The binder covered a surface made largely of loops and short strands, where exposed leucine, proline, isoleucine and tyrosine side chains lay among acidic residues and accessible backbone groups. That surface belonged to a rubredoxin-like domain-containing protein from Weeksellaceae, and the sequence used may represent just one domain of it. All structures and binding outcomes described here were computed, and none was measured.

Target sequence: MKDYICRICGFNNYPDKYWENDLPSYIICPCCGCEAGNEDYTIGSAKEHRAIWFEKKELWFNLSLKPNNWDFSEQLRNIPEKYK

Starting minibinder, 94 residues: VPKDELRDGLRASRKEIYLTLKPYIETEKQKEDFQELMNSANILSNSILKSPEENFDAQEVADLIVKKVESLKVDEYMKEVYIEVLRRHMRKLN

Folding the sequences together gives this model.
């Protein structure tokens, strides 16, 4: 389950894994724009990217992939505790 | 080359490198070497992208990253794949 979850913003990318066997996939999160293995490389870098993401006027990096009825607060609940 | 195009090219190269090497990574040692390779190169590429420059010479960027990769004491095949893929993507930006 957590392999599919963006560590920055909580977006569930199922069926594509951001991380597999502790190896990053280098997939770009369509919501916050994180590249798995780059911005989420450390807890510190993840928090730094999230702070930048919160400041954006448009929260979706790829707006065409934004789900219908998207809820910001509900998605943030998915963020693994370690990365909050 | 504009910074955004450089960033996208570097991201595309990392994804292709991962996909190419994924079936080759079977042992813990290979996993450790892959992580050291990618993380070391990524630190350098992120430093380059944090520069105030807005336009870059993709060949010069590739040369810098290749020099770093060649210095690493990791699996030689992984380094060969890294360099080949990176240079191909940077040539396309030209």
């Amino acid at each position: 389950m957590k392999d599919y979850i963006c560590r920055i913003c909580g977006f569930n990318n199922y069926p594509d894994k951001y991380w597999e066997n502790d190896l990053p996939s280098y997939i770009i999160c369509p919501c916050c724009g994180c590249e798995a293995g780059n911005e989420d490389y450390t807890i510190g870098s993840a928090k730094e990217h999230r702070a930048i993401w919160f400041e954006k006027k448009e929260l979706w990096f790829n707006l065409s992939l934004k789900p219908n009825n998207w809820d910001f607060s509900e998605q943030l609940r998915n963020i693994p505790e370690k990365y909050k | 080359v504009p910074k955004d195009e450089l960033r996208d090219g570097l991201r595309a190269s990392r994804k292709e490198i991962y996909l190419t090497l994924k079936p080759y990574i079977e042992t813990e040692k290979q996993k450790e070497d892959f992580q050291e390779l990618m993380n070391s190169a990524n630190i350098l590429s992120n430093s380059i992208l944090k520069s105030p420059e807005e336009n870059f010479d993709a060949q010069e960027v590739a040369d810098l990253i290749v020099k770093k990769v060649e210095s690493l004491k990791v699996d030689e095949y992984m380094k060969e794949v890294y360099i080949e893929v990176l240079r191909r993507h940077m040539r396309k930006l030209n």

Two binder helices faced the target. Helix 1 presented R11, R14 and Y18, while helix 2 presented K31, F34, Q35, M38, N39, N42 and N46. Each design was made from the best one so far, the incumbent, and compared with it. All mutations were in the binder.

## Design 1: Y18→I

Binder Y18, on helix 1, rested against target S25 and Y26. Predicted binding after Y18→I was far worse than that of the incumbent, which remained the starting design.

The variant could not be placed reliably on the target, so there were no new contacts to inspect. Isoleucine is hydrophobic, but it is shorter than tyrosine and branches near the backbone. It probably could not reproduce the reach and flat face of the ring.

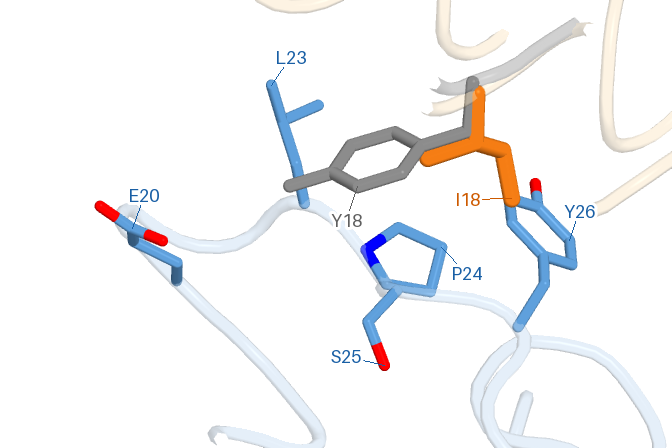
Y18→I laid onto the earlier design's pose, with the old side chain in gray, the new one in orange, and target E20, L23, P24, S25 and Y26 in blue. The close-ups each come from a single predicted structure, whose polar contacts are dashed; only those that persist from model to model count as bonds in the text.

## Design 2: M38→W

Binder M38, on helix 2, lay against target Y26. The M38→W variant was predicted to underperform the incumbent by a wide margin and was dropped.

Again, no trustworthy bound arrangement emerged. Methionine is slender and can bend around an aromatic ring, whereas tryptophan is bulky and rigid. Binder R14, Y18 and F34 also gathered around target Y26, so there may have been too little room for an indole.

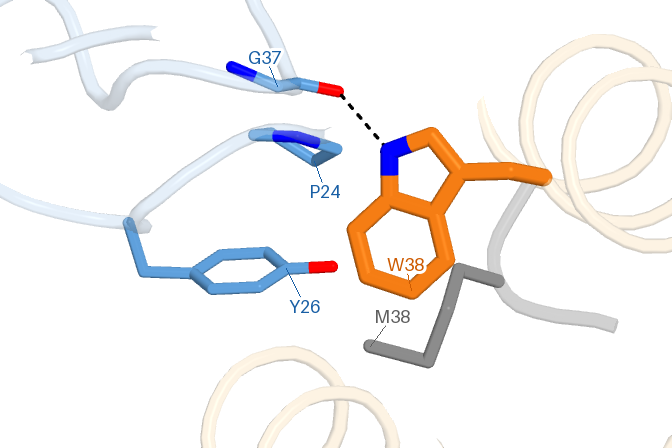
M38→W shown with target P24, Y26 and G37.

## Design 3: Q35→L

Binder Q35, on helix 2, made a hydrogen bond to the backbone of target D22 and touched target L23. Following Q35→L, the modelled complex showed greatly improved binding, and this design became the incumbent.

Leucine gave up the hydrogen bond, kept the contact with target L23 and added one with P24. Covering these nonpolar side chains plausibly repaid the loss. A hydrogen bond at an interface can be worth little overall, because both partners must first give up their bonds to water.

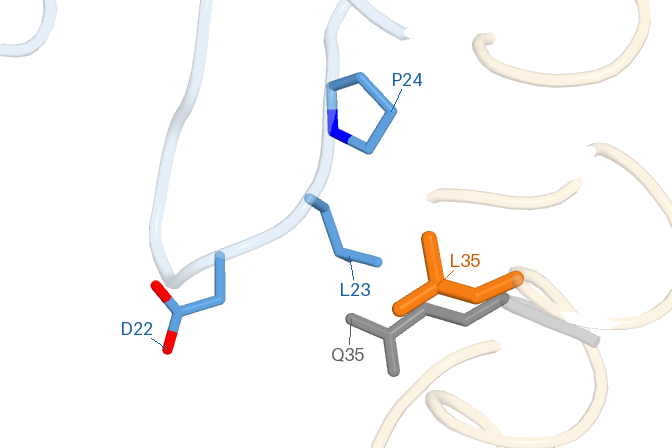
Q35→L beside target D22, L23 and P24.

## Design 4: L35→K

The newly installed binder L35, in contact with target L23 and P24, was changed to lysine. With L35→K, predicted binding weakened, so leucine stayed.

Lysine formed a salt bridge with target D22 but lost the nonpolar contacts. Binder E32 also ended up near target D22, bringing two negative charges together. The salt bridge apparently did not make up for the lost packing and the possible repulsion.

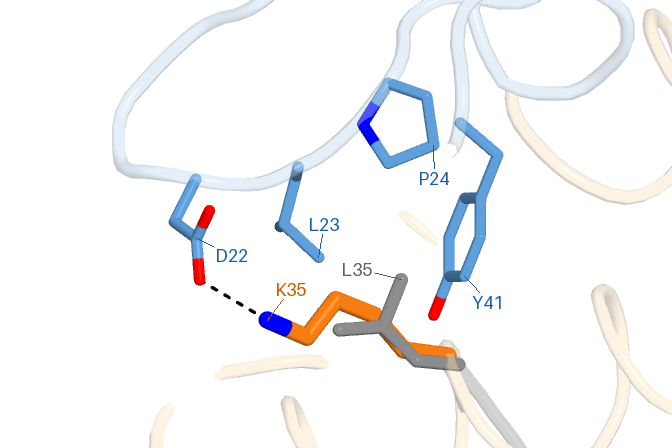
L35→K with target D22, L23, P24 and Y41.

## Design 5: R14→W, Y18→T and N42→A

Three binder residues changed together. R14 had leaned on target Y26 and formed a salt bridge with target E35, Y18 had covered target P24, S25 and Y26, and N42 had only grazed target Y26, G37 and N38. The affinity prediction for R14→W, Y18→T and N42→A was a steep decline from the incumbent, and none was kept.

The variant had no dependable position on the target. Losing both a salt bridge and the tyrosine ring was a plausible cause, and Design 1 had already suggested that binder position 18 was sensitive. The damage could not, however, be assigned to any single mutation.

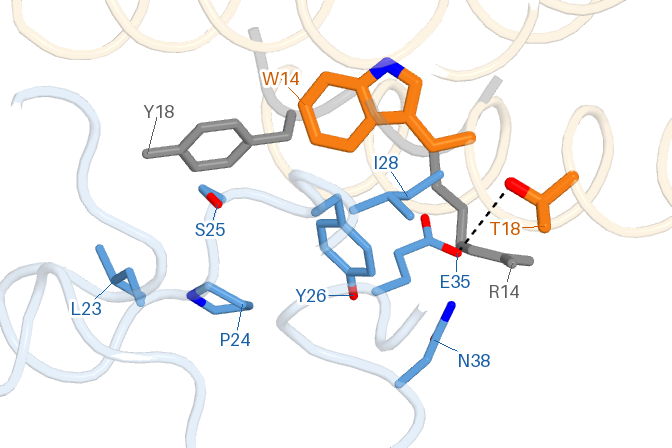
R14→W and Y18→T among target residues including P24, S25, Y26 and E35.

## Design 6: K15→R

Binder K15, on helix 1, made only glancing contact with target S25, Y26 and I27. The prediction was that K15→R would make binding stronger, and arginine joined L35 in the new incumbent.

R15 donated a hydrogen bond to the backbone of target S25 and settled against target I27. Since the charge was unchanged, the gain probably came from geometry. Arginine reaches farther than lysine and spreads its hydrogen bond donors across a broad, flat group.

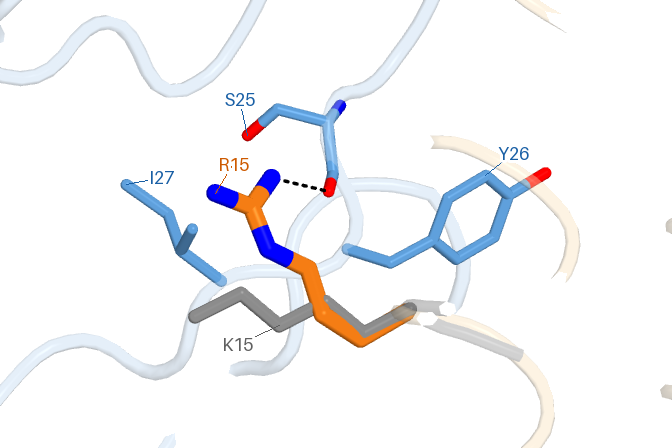
K15→R next to target S25, Y26 and I27.

## Design 7: R11→V

Binder R11, on helix 1, lay against target I28 and E35, hydrogen bonded to the backbone of target G33, and formed salt bridges with target E35 and E39. Computed binding after R11→V was worse than that of the incumbent, and arginine was retained.

Valine still touched target I28 and E35, but the hydrogen bond and salt bridges were gone. This suggested that the charged tip of arginine contributed something in this acidic patch that nonpolar contact alone could not replace.

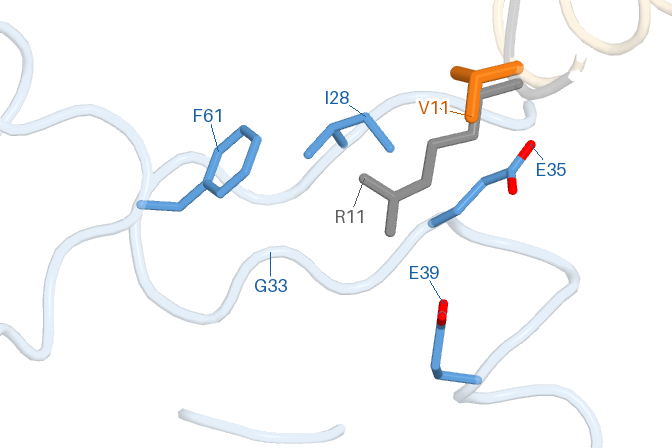
R11→V with target I28, G33, E35, E39 and F61.

## Design 8: I25→V

Binder I25 sat in the loop between the first two helices and touched target L23. The I25→V variant's predicted binding roughly paralleled that of the incumbent, which was left in place.

Valine kept the contact with target L23. Both side chains are branched and nonpolar, and the extra carbon of isoleucine seemed to add little here.

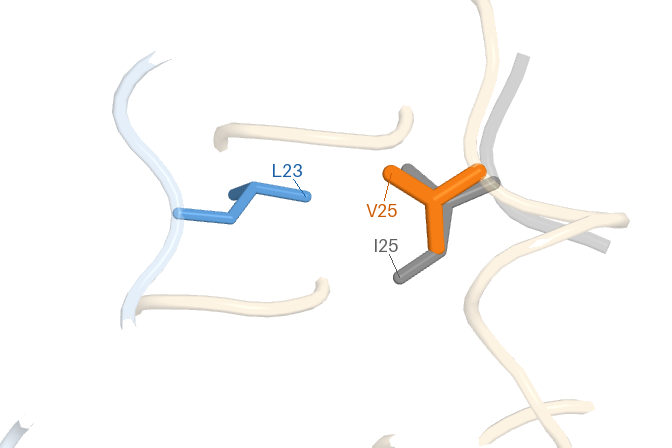
I25→V beside target L23.

## Design 9: Y18→F

This mutation removed only the hydroxyl from binder Y18, which lay across target P24, S25 and Y26. Following Y18→F, the complex showed impaired binding in the prediction, so tyrosine stayed.

Phenylalanine touched the same target residues, so the contacts did not explain the decline. The hydroxyl may have helped to orient the ring or suited its polar surroundings, although no hydrogen bond was identified. Together with Design 1, the result suggested that both ring and hydroxyl mattered.

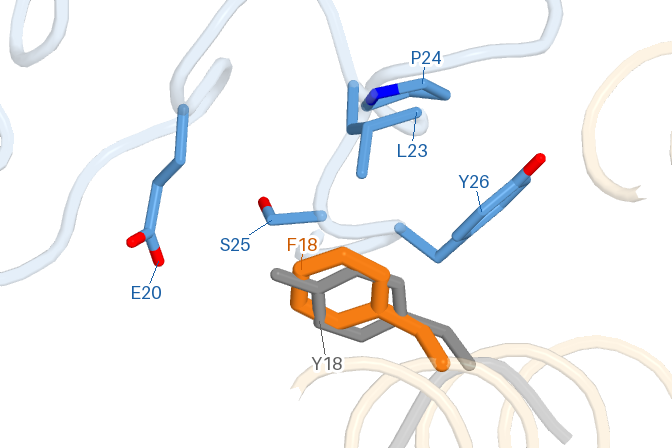
Y18→F with target E20, L23, P24, S25 and Y26.

## Design 10: N39→H, N42→S and H89→N

On binder helix 2, N39 touched and hydrogen bonded to target Y41, while N42 brushed target Y26, G37 and N38. Binder H89, on helix 4, had no persistent contact with the target. With N39→H, N42→S and H89→N, predicted binding improved, and all three were carried into the new incumbent.

H39 rested against target Y41 without the hydrogen bond, S42 just reached target N38, and N89 stayed out of the interface. Binder R15 also gained packing against target Y26. A histidine ring may suit a tyrosine neighbour, and a smaller serine may have let the helices settle differently, but no mutation was tested alone and the credit belonged to the set.

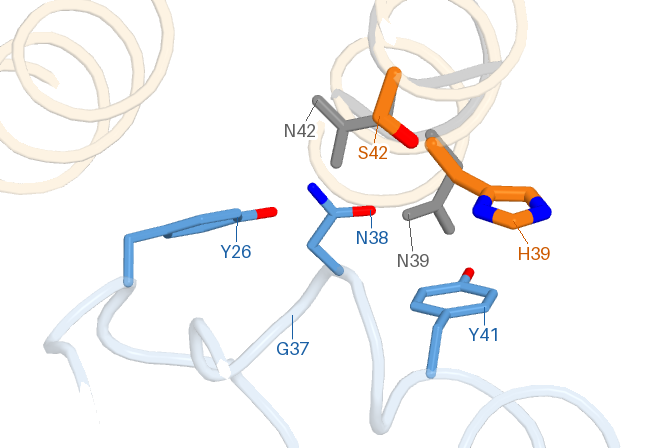
N39→H and N42→S with target Y26, G37, N38 and Y41.

## Design 11: S40→N

Binder S40 lay on helix 2 but made no lasting contact with the target. The affinity prediction for S40→N showed little departure from the incumbent, and the mutation was not adopted.

Asparagine did not engage the target either. Successive residues in a helix point about 100 degrees apart, so the neighbour of an interface residue can face elsewhere, which probably explained the tolerance.

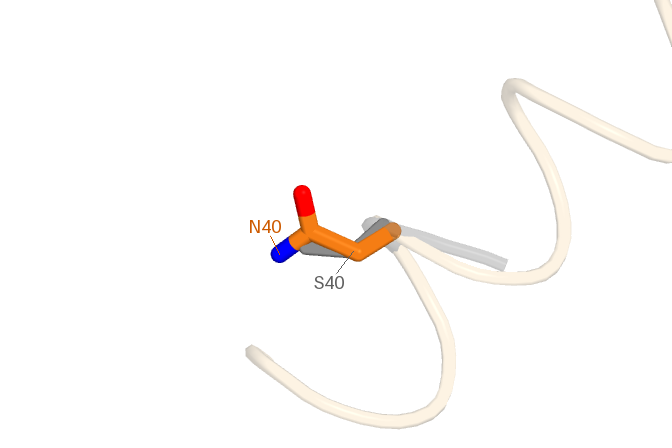
S40→N, with no target residue near enough to be drawn.

## Design 12: K50→N

Binder K50, farther along helix 2, only skimmed target E48. As modelled, K50→N made binding essentially no different, and lysine remained.

Asparagine had no stable contact with the target. Although lysine and glutamate carry opposite charges, their marginal encounter had apparently contributed little.

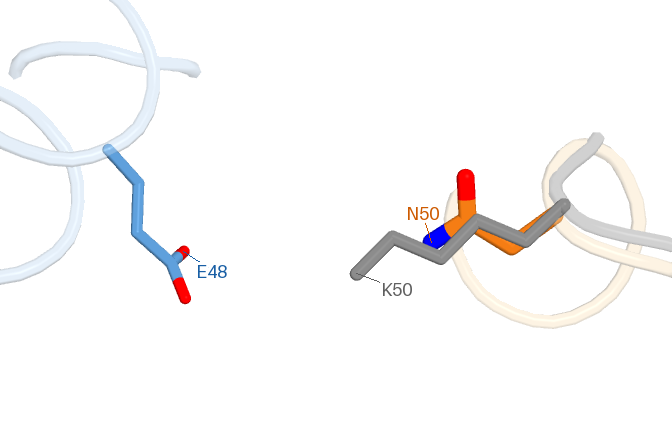
K50→N shown with target E48.

## Design 13: K22→S

Binder K22, on helix 1, formed a salt bridge with target E20. Predicted binding after K22→S was on par with that of the incumbent, which was kept.

Serine lost the salt bridge and made no regular contact in its place. An ion pair at the rim of an interface is screened by water and restrains flexible side chains, so its net value can be small. That may be why this loss was tolerated while the loss of the binder R11 network was not.

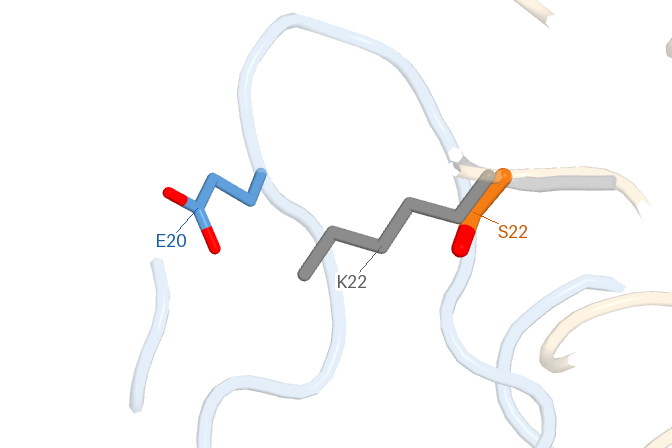
K22→S shown with target E20.

## Design 14: L35→I

Binder L35, still resting on target L23 and P24, was exchanged for its isomer. The L35→I variant's computed binding about matched the incumbent's, so leucine stayed.

Isoleucine kept the contact with target L23 and traded target P24 for Y41. The different branching seemed to exchange one nonpolar contact for another of similar value.

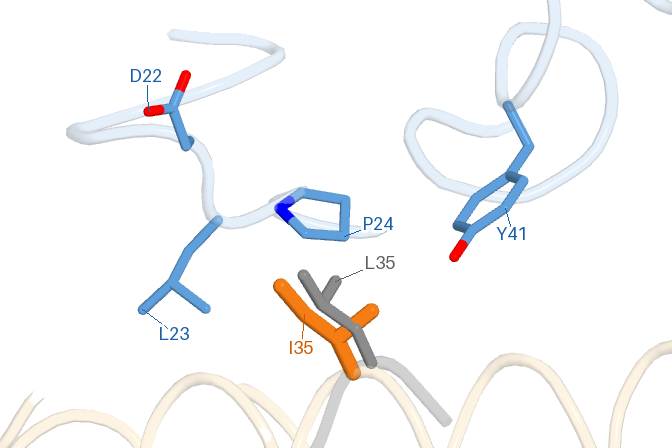
L35→I among target D22, L23, P24 and Y41.

## Design 15: Y18→Q, I25→W and L35→I

In the incumbent, binder Y18 covered target P24, S25 and Y26, binder I25 touched target L23, and binder L35 met target L23 and P24. Following Y18→Q, I25→W and L35→I, the modelled complex showed severely impaired binding, and the set was discarded.

The binder shifted on the target. Its Q18 now lay against target I28, its W25 found no consistent partner, and its I35 scarcely reached target S25. Binder K31 lost its hydrogen bond to the backbone of target N21, and binder F34 left target L23. Because L35→I alone had been neutral, suspicion fell on the missing tyrosine, the bulky tryptophan or the combination, but these could not be separated.

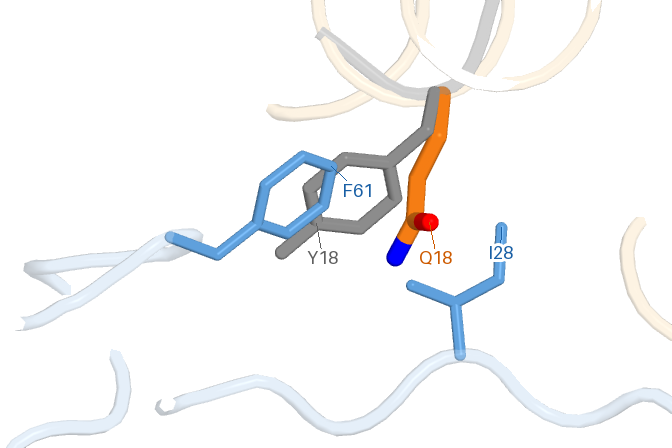
Y18→Q with target I28 and F61, the old binder laid onto the new pose.

## Design 16: L35→R

Arginine replaced binder L35, which had sat against target L23 and P24. With L35→R, predicted binding held steady, and the incumbent was unchanged.

Arginine hydrogen bonded to the backbone of target D22, while binder F34 picked up contact with target P24, perhaps offsetting the lost leucine packing. Position 35 therefore did not strictly require a nonpolar residue. The contacts did not fully explain why arginine matched leucine when glutamine, with a similar hydrogen bond, and lysine, with the same charge, had not. Those two had also been compared in earlier versions of the binder.

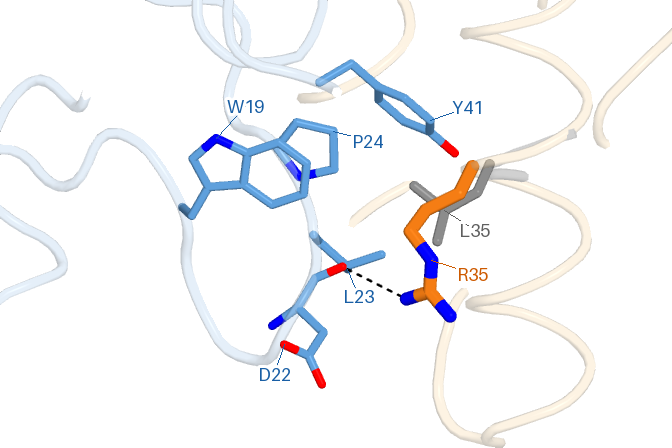
L35→R with target W19, D22, L23, P24 and Y41.

## What the predictions favored

The best design overall was Design 10, which carried K15→R, Q35→L, N39→H, N42→S and H89→N. It was predicted to bind far better than the starting design, and its interface was modelled with confidence.

Its sequence: VPKDELRDGLRASRREIYLTLKPYIETEKQKEDFLELMHSASILSNSILKSPEENFDAQEVADLIVKKVESLKVDEYMKEVYIEVLRRNMRKLN

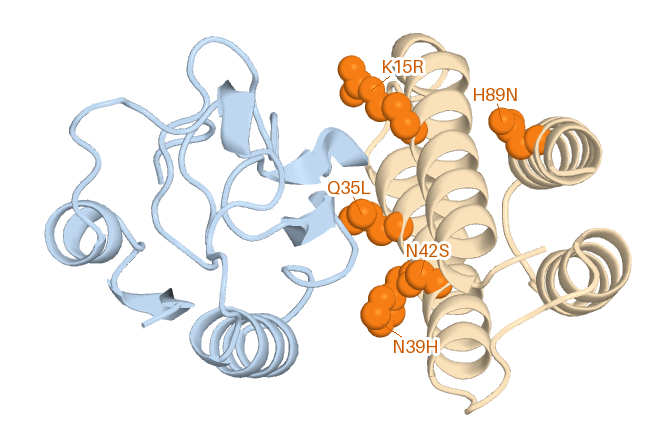
The whole final complex, with the target in pale blue, the binder in pale orange, and side chains that differ from the start as orange spheres.

The predictions favored a binder that surrounded target L23, P24 and Y26 with well-fitted side chains and brought positive charge to target E35 and E39. On binder helix 1, this meant arginine at 11 for the acidic patch, arginine at 15 to reach the target backbone, and tyrosine at 18, where even phenylalanine fell short. Binder R14 linked target Y26 and E35, though it was never changed alone.

On binder helix 2, position 35 did best with leucine, isoleucine or arginine, and position 38 preferred flexible methionine to tryptophan. Binder H39 and S42 were favored as part of a set with N89. Binder K31, F34 and N46 also made contacts, but their importance went untested. There was room for valine at binder position 25 and for small polar residues at 22, 40 and 50.

The predictions argued against replacing binder Y18, stripping the charged tip from position 11, crowding position 38, or using glutamine or lysine at 35. They also gave little support to pursuing an isolated salt bridge, especially at the expense of packing against target L23 and P24.